The target is a CBS domain-containing protein from Micromonosporaceae.

Target sequence: MTLYRSVSSSTTTGVSLGHRTLAEADHWILGLADRPRLACTHLVPVPVRHVAISLTTSGPVPPTAPELREAATAAADGECGRAVVFPGVEKLIGTLTVARIKELSAIDRVEVLGSGAAADDAPVDTREFVRPQFRAGELVLTTTPAAGGVLVPFETSTPTPCCAGH

Starting minibinder: GKEKKEKYKKYVSKLIDFIEEFDFEDPSEVINFFIQQLSNFGLPPSFISAIEKAFSKVSNSDSPKDVLEAAKKEFVKLLRKYFLGQ

In silico complex, binder last:
């Protein structure tokens, strides 16, 4: 028994572990034994470039190094972030309509980059890689047109680095 | 106020240096970064619209690397114009 913290409900906490890429942070988040209700990544430019994480969880959270606490606090306080884990993300498989995506998950809006709201009946090929972004308290998926009249997420998956990006 | 504007100018300069020096792997990382900065630093929401328009123009490019570099240039241009009076 090492903590005094009262555990009554999920809280949002900032975590900075020096991840260098979004893929490294994604991997860490997806490897958590206690799945968070919400997990977001944040690019932190100063004082040292890294990817910070905000977690909404009732599970244990690693302490942030003192020199990174400001970065982690900013991540936790922001109404922004790229969501890696969010309600309903596991259901976003295959091709779904915009309406269905909003029904199955916490995604509030689906937009076509530079063109505004996507039509509710528009098909989205999720490619099993859906990373919406918070914008002023709303969770927004940005898409782009692809072949065959379908939309795809604007962000694409990248391979996890096997060597330290040297 | 003047004090707040000077604080923003120093931060925005560091932000521009980061954008120009950092090797973003995907164009979406640039837009995610700007949306994050809008919320964390209190940048105006009008930047979201400008960012989306900039990405819309460059996303029609044939090269992902060219799309990325053009997007970085547009975002730096917007930051300089809006916060640094350039």
């Amino acid at each position: 028994m090492t903590l005094y913290r009262s555990v009554s409900s999920s809280t949002t906490t900032g975590v900075s572990l020096g991840h260098r890429t979004l893929a490294e942070a994604d991997h860490w988040i997806l490897g958590l034994a206690d799945r968070p209700r919400l997990a977001c990544t944040h690019l932190v430019p100063v004082p040292v470039r890294h990817v910070a994480i905000s977690l909404t969880t009732s599970g244990p959270v690693p302490p942030t190094a003192p020199e990174l606490r400001e970065a982690a606090t900013a991540a936790a306080d922001g109404e922004c972030g790229r969501a890696v884990v969010f309600p309903g993300v596991e259901k976003l498989i295959g091709t779904l309509t915009v309406a269905r995506i909003k029904e199955l998950s916490a995604i509030d809006r689906v937009e076509v980059l530079g063109s505004g709201a996507a039509a509710d009946d528009a098909p989205v090929d999720t490619r099993e890689f859906v990373r919406p972004q918070f914008r002023a308290g709303e969770l927004v998926l940005t898409t782009t047109p692809a072949a065959g009249g379908v939309l795809v997420p604007f962000e694409t998956s990248t391979p996890t680095p096997c060597c330290a990006g040297h | 106020g003047k004090e707040k504007k000077e604080k923003y100018k120093k931060y925005v300069s560091k932000l521009i240096d980061f954008i120009e020096e950092f090797d973003f792997e995907d164009p979406s990382e640039v837009i995610n970064f700007f949306i994050q900065q809008l919320s964390n630093f209190g940048l105006p929401p009008s930047f979201i619209s400008a960012i989306e328009k900039a990405f819309s123009k460059v996303s029609n490019s044939d090269s992902p690397k060219d799309v990325l570099e053009a997007a970085k240039k547009e975002f730096v241009k917007l930051l300089r114009k809006y916060f640094l009076g350039q």

Every structure and outcome described here comes from computation, and none has been measured.

## Candidate 1: E25P + D26N

E25→P + D26→N removes two acids from a binder loop, where they graze the target's T21 and T156, respectively. The prediction marks the pair as affinity-reducing, so the starting design remains the baseline. The variant cannot be placed reliably, leaving no contacts to inspect. Lost charge or proline's constraint on the backbone could be responsible.

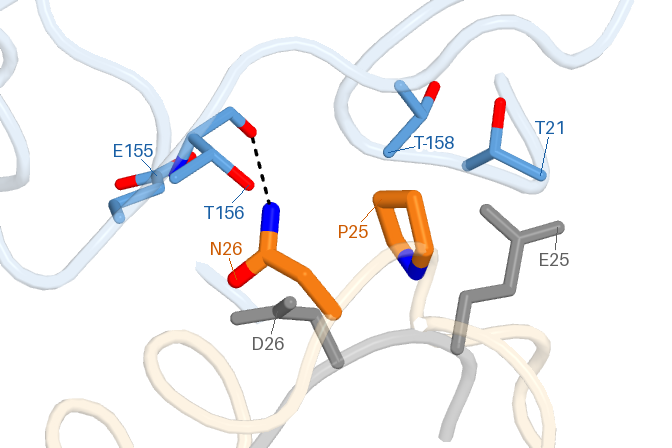
E25→P + D26→N near target T21, E155, T156 and T158, with old side chains gray, new ones orange and target residues blue. Only one of the repeated predictions is pictured each time, with dashes for its possible hydrogen bonds; some don't hold up in repeat predictions, and the text doesn't count them.

## Candidate 2: F18W + N32Y + Q36M

F18→W + N32→Y + Q36→M alters the binder's first two helices. F18 rests on target P45, N32 meets target R82 and Q133, and Q36 touches target H42 while hydrogen-bonding to the neighboring L43 backbone. Computed binding is weaker, and the baseline stays. No convincing complex emerges. Methionine cannot keep the glutamine's hydrogen bond and the larger rings may crowd the interface, but these possibilities cannot be separated.

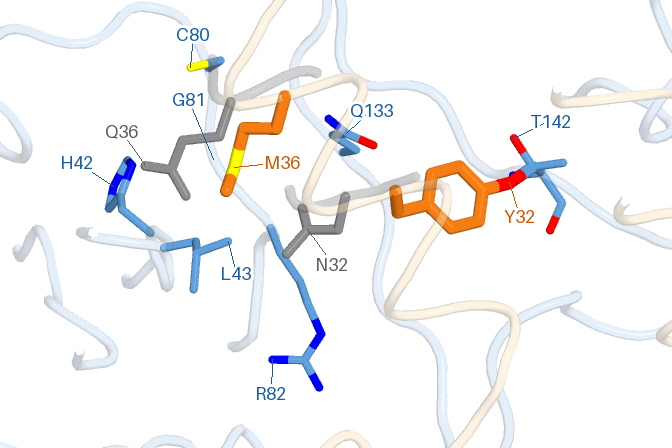
N32→Y + Q36→M among target H42, L43, C80, G81, R82, Q133 and T142.

## Candidate 3: N40R

N40→R puts a long, positive side chain at a helix 2 position with no persistent target contact. Predicted affinity rises, and this becomes the baseline. The arginine finds no regular partner in this model either, so direct contacts do not explain the gain.

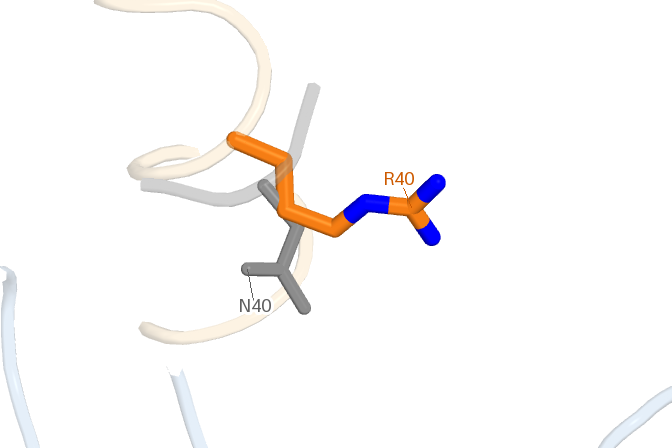
N40→R with the earlier binder superposed on the variant's pose and no target residue near enough to draw.

## Candidate 4: S49Q + S56L

S49→Q + S56→L enlarges two helix 3 serines, the first clear of the target and the second just brushing its L113. Modelled binding goes up, and both replacements carry forward. Q49 now lies against target G114, and L56 against target L113. Longer side chains probably cover this loop better, with leucine a natural partner for leucine, though either replacement could supply the gain.

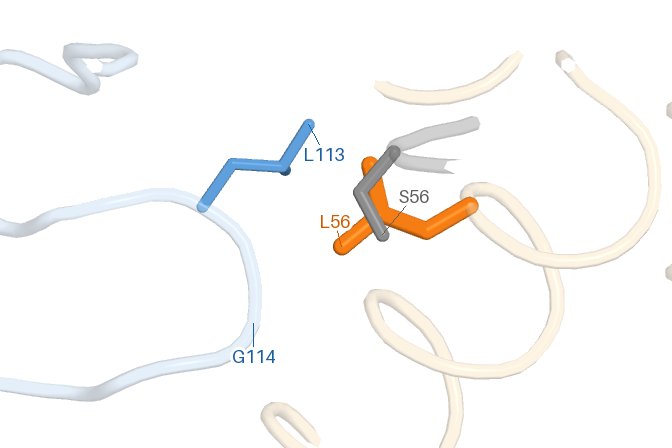
S56→L beside target L113 and G114.

## Candidate 5: S39T + K53R + L56A

S39→T + K53→R + L56→A changes residues that contact the target's R135, G114 and L113, respectively. The set is predicted to reduce affinity and is dropped. T39 loses R135, while R53 and A56 keep their partners. Binder E52 also loses its hydrogen bond to target G114, and binder F55 leaves target F154. Alanine may cover L113 too thinly, but its effect is not isolated.

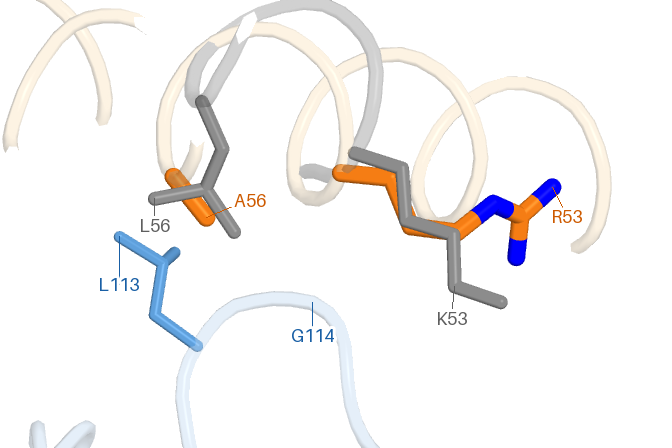
K53→R + L56→A beside target L113 and G114.

## Candidate 6: F18L + E25D

F18→L + E25→D trims two side chains: the ring lying across target L43, V44 and P45, and the acid resting on target T21. The calculation gives weaker binding, so neither is kept. L18 meets target P45 and R49, D25 only skims target T21 and P159, and binder P64 picks up target T160. Reduced reach toward the original partners is a plausible cost.

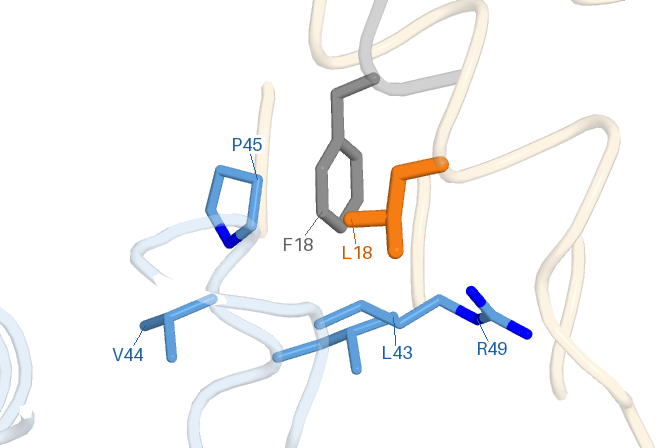
F18→L near target L43, V44, P45 and R49.

## Candidate 7: K53Q

K53→Q neutralizes a helix 3 lysine that leans on target G114. Expected affinity stays about level, and the baseline keeps lysine. Glutamine preserves the contact and adds a hydrogen bond to the G114 backbone, which may do little more than replace a bond to water.

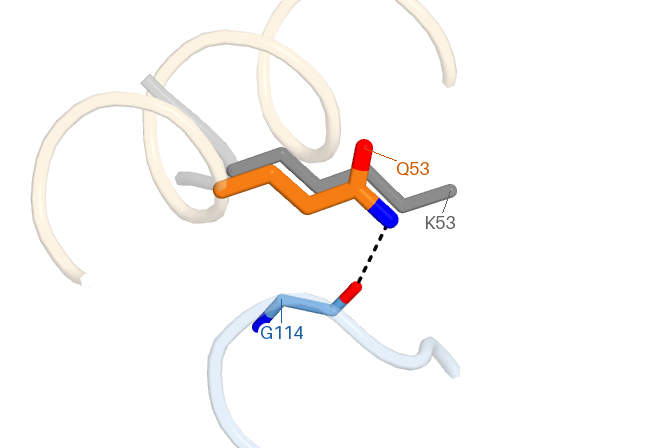
K53→Q beside target G114.

## Candidate 8: R40K + E52D

R40→K + E52→D conserves both charges. R40 has no regular target partner, whereas E52 in helix 3 lies against target L113 and G114, hydrogen-bonds to the G114 backbone and sits near the target's acidic E111. Predicted binding is sharply down, and the pair is discarded. The binder's placement becomes uncertain. Aspartate may be too short to reach that backbone, although the lysine could also contribute.

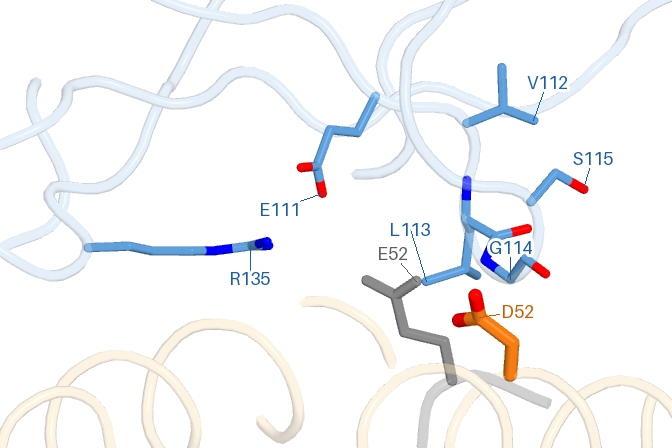
E52→D superposed on the earlier design's pose, with target E111, V112, L113, G114, S115 and R135.

## Candidate 9: F24L + F55M

F24→L + F55→M removes two binder rings, one in a loop against target L43 and the other on helix 3 touching target L113 and F154. The prediction labels this strongly affinity-reducing, and both phenylalanines stay. There is no dependable pose to examine. Since both replacements remain hydrophobic, ring size or shape probably matters at one or both sites.

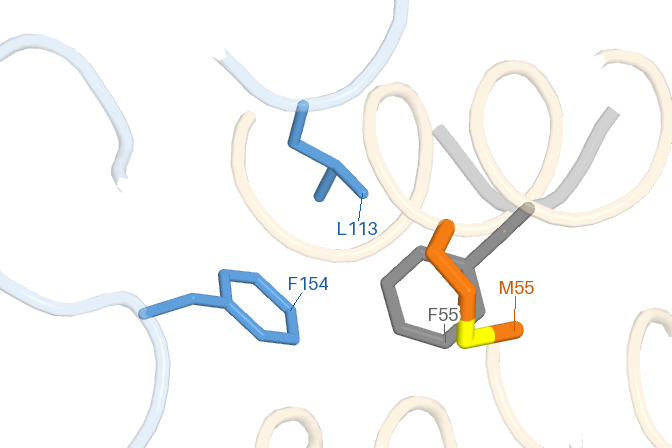
F55→M with target L113 and F154.

## Candidate 10: F22Y + L56F

F22→Y + L56→F enlarges a loop residue touching target L43 and R49 and the leucine on target L113. Computed binding is much weaker, leaving the baseline unchanged. Both new rings keep those partners, and binder N32 gains a hydrogen bond to target E155. However, binder F18 loses target V44, and binder E52 loses its bond to target G114. The added bulk may shift how the binder sits.

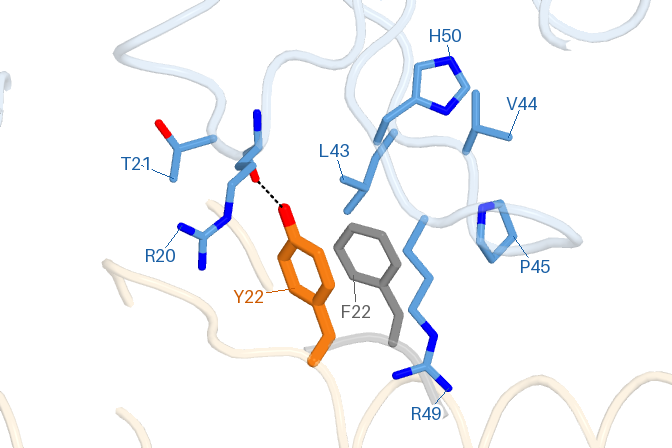
F22→Y among target R20, T21, L43, V44, P45, R49 and H50.

## Candidate 11: F22G + N32L + F41G

F22→G + N32→L + F41→G removes two rings and makes a helix 2 position hydrophobic. F22 contacts target L43 and R49, N32 touches target Q133 and bonds to it through its own backbone, and F41 has no lasting target contact. Predicted affinity rises substantially, and all three enter the baseline.

L32 retains the Q133 interactions and extends to target T142, F154 and E155. G22 only grazes target P45 and V46, but the backbone of neighboring D23 now hydrogen-bonds to the target's P45 backbone and to its R49. Binder F18 moves from target L43, V44 and P45 onto V46. Leucine probably fills its site better, while glycine may let the loop settle closer. No single replacement can take the credit.

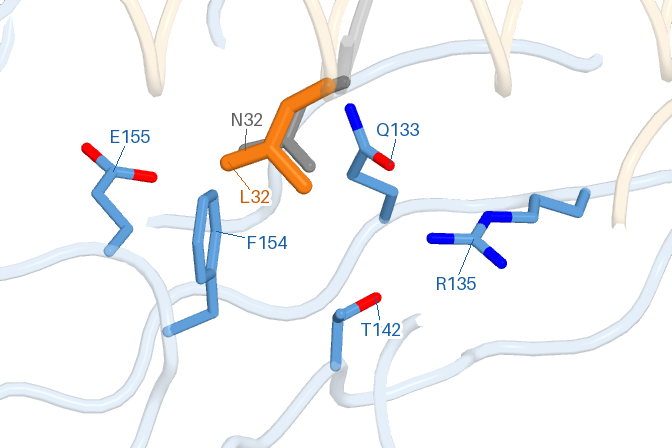
N32→L among target Q133, R135, T142, F154 and E155.

## Candidate 12: E52Q

E52→Q removes the charge near target E111 from the residue that contacts target L113 and G114. Modelled binding drops steeply, so glutamate stays. Q52 keeps the G114 backbone bond and adds one to E111, but no longer packs against G114. Binder Q36 switches from target C80 and G81 to H42 and L43, and binder L32 loses its packing against target Q133. Glutamate may help set the overall pose despite the apparent repulsion.

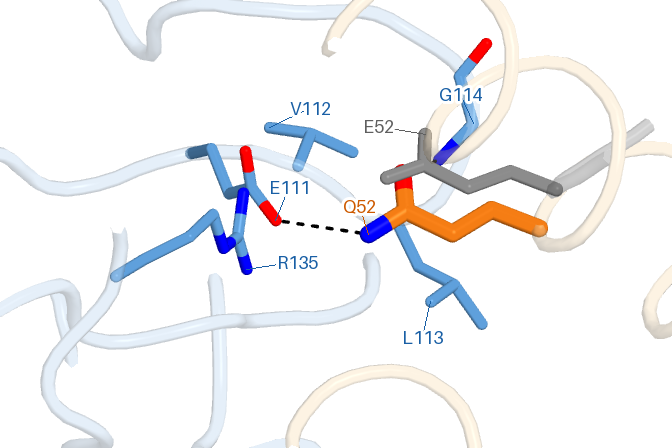
E52→Q with target E111, V112, L113, G114 and R135.

## Candidate 13: S28K + P45E + F83V

S28→K + P45→E + F83→V spans binder helices 2, 3 and 4. Only S28 consistently touches the target, at F154. The set scores as strongly affinity-reducing in the prediction and is not kept. K28 still meets F154, while E45 approaches the like-charged target E111. Binder E52 gains a salt bridge to target R135, but binder D23 loses its backbone bond to target P45. Repulsion and a displaced loop may both contribute.

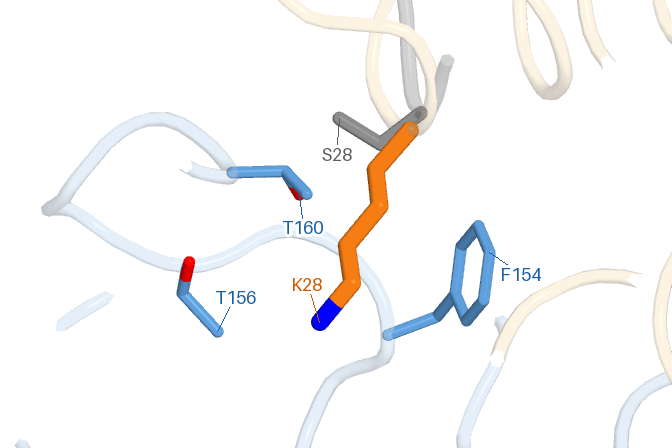
S28→K near target F154, T156 and T160.

## Candidate 14: P45E + F47L

P45→E + F47→L changes two residues of binder helix 3, neither in sustained contact with the target. Binding is computed to weaken, and the baseline holds. E45 forms salt bridges with target R109 and R135 but lies near target E111, and binder S39 gains a bond to the target's A136 backbone. Repulsion, or altered structure within the binder, may outweigh these additions.

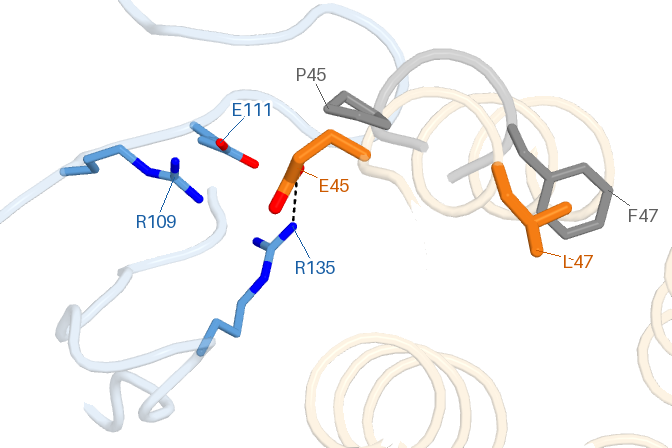
P45→E + F47→L with target R109, E111 and R135.

## Candidate 15: A54V

A54→V adds branching at a helix 3 position that does not engage the target. Expected affinity falls far below the baseline, so alanine remains. No reliable complex is obtained. Valine suits helices less well and takes more room, so it may disturb the binder's own fold.

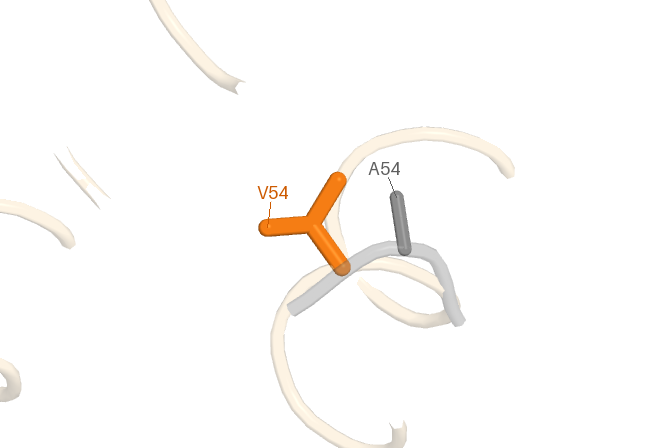
A54→V, with no target residue near enough to draw.

## Candidate 16: S39T + E52Q

S39→T + E52→Q changes the serine against target R135 and the glutamate on target L113 and G114. Predicted binding is down, and neither is adopted. T39 touches target C80 and R135, while Q52 again bonds to target E111 and G114. Binder Q49 gains a bond to G114, but binder Q36 loses its bonds to the target backbone at G81 and F134. Both Q52 variants thus disturb Q36, suggesting an effect that spreads across the interface.

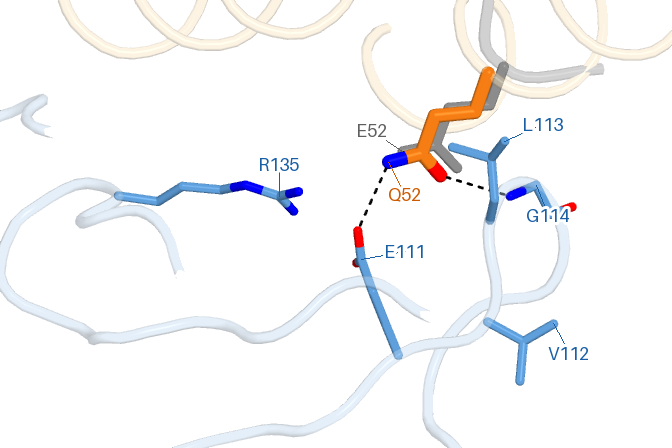
E52→Q beside target E111, V112, L113, G114 and R135.

## The resulting design

The best design is candidate 11, predicted to bind far better than the start, with a confidently modelled interface. It carries F22→G + N32→L + N40→R + F41→G + S49→Q + S56→L.

Final sequence: GKEKKEKYKKYVSKLIDFIEEGDFEDPSEVILFFIQQLSRGGLPPSFIQAIEKAFLKVSNSDSPKDVLEAAKKEFVKLLRKYFLGQ

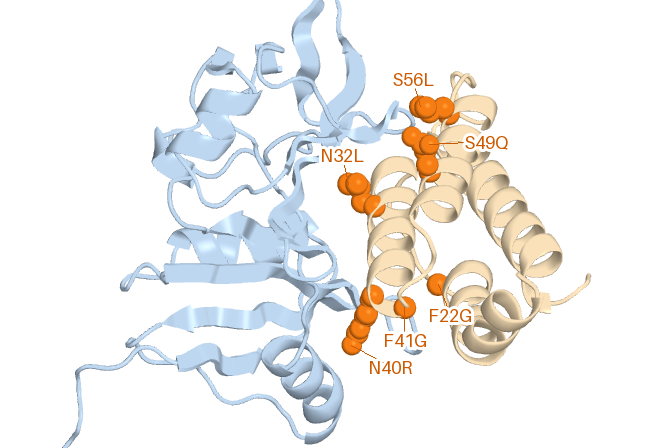
The whole final complex, with the target pale blue, the binder pale orange and side chains that differ from the start as orange spheres.

The predictions favor hydrophobic cover in three places: binder F24 and F33 over target L43 and P45; binder I31, L32 and F55 around target F154; and binder F55 and L56 on target L113. Polar contacts surround these patches. Binder E52 and Q36 bond to the target backbone, and the acidic D23, E25 and E29 pair with target R20 or R49. The favored design also has glycine at binder position 22, beside the backbone bonds of D23, with Q49 reaching target G114 and R40 now touching target C80.

The clearest preferences, from single replacements, are for arginine over asparagine at binder position 40, glutamate over glutamine at 52 and alanine over valine at 54, while 53 accepts lysine or glutamine. Combined replacements argue more tentatively against removing the rings at 24 and 55, resizing L56, altering F18 or E25, or placing an acid at binder position 45. Extra hydrogen bonds or salt bridges are not enough to improve predicted binding, especially when existing contacts give way.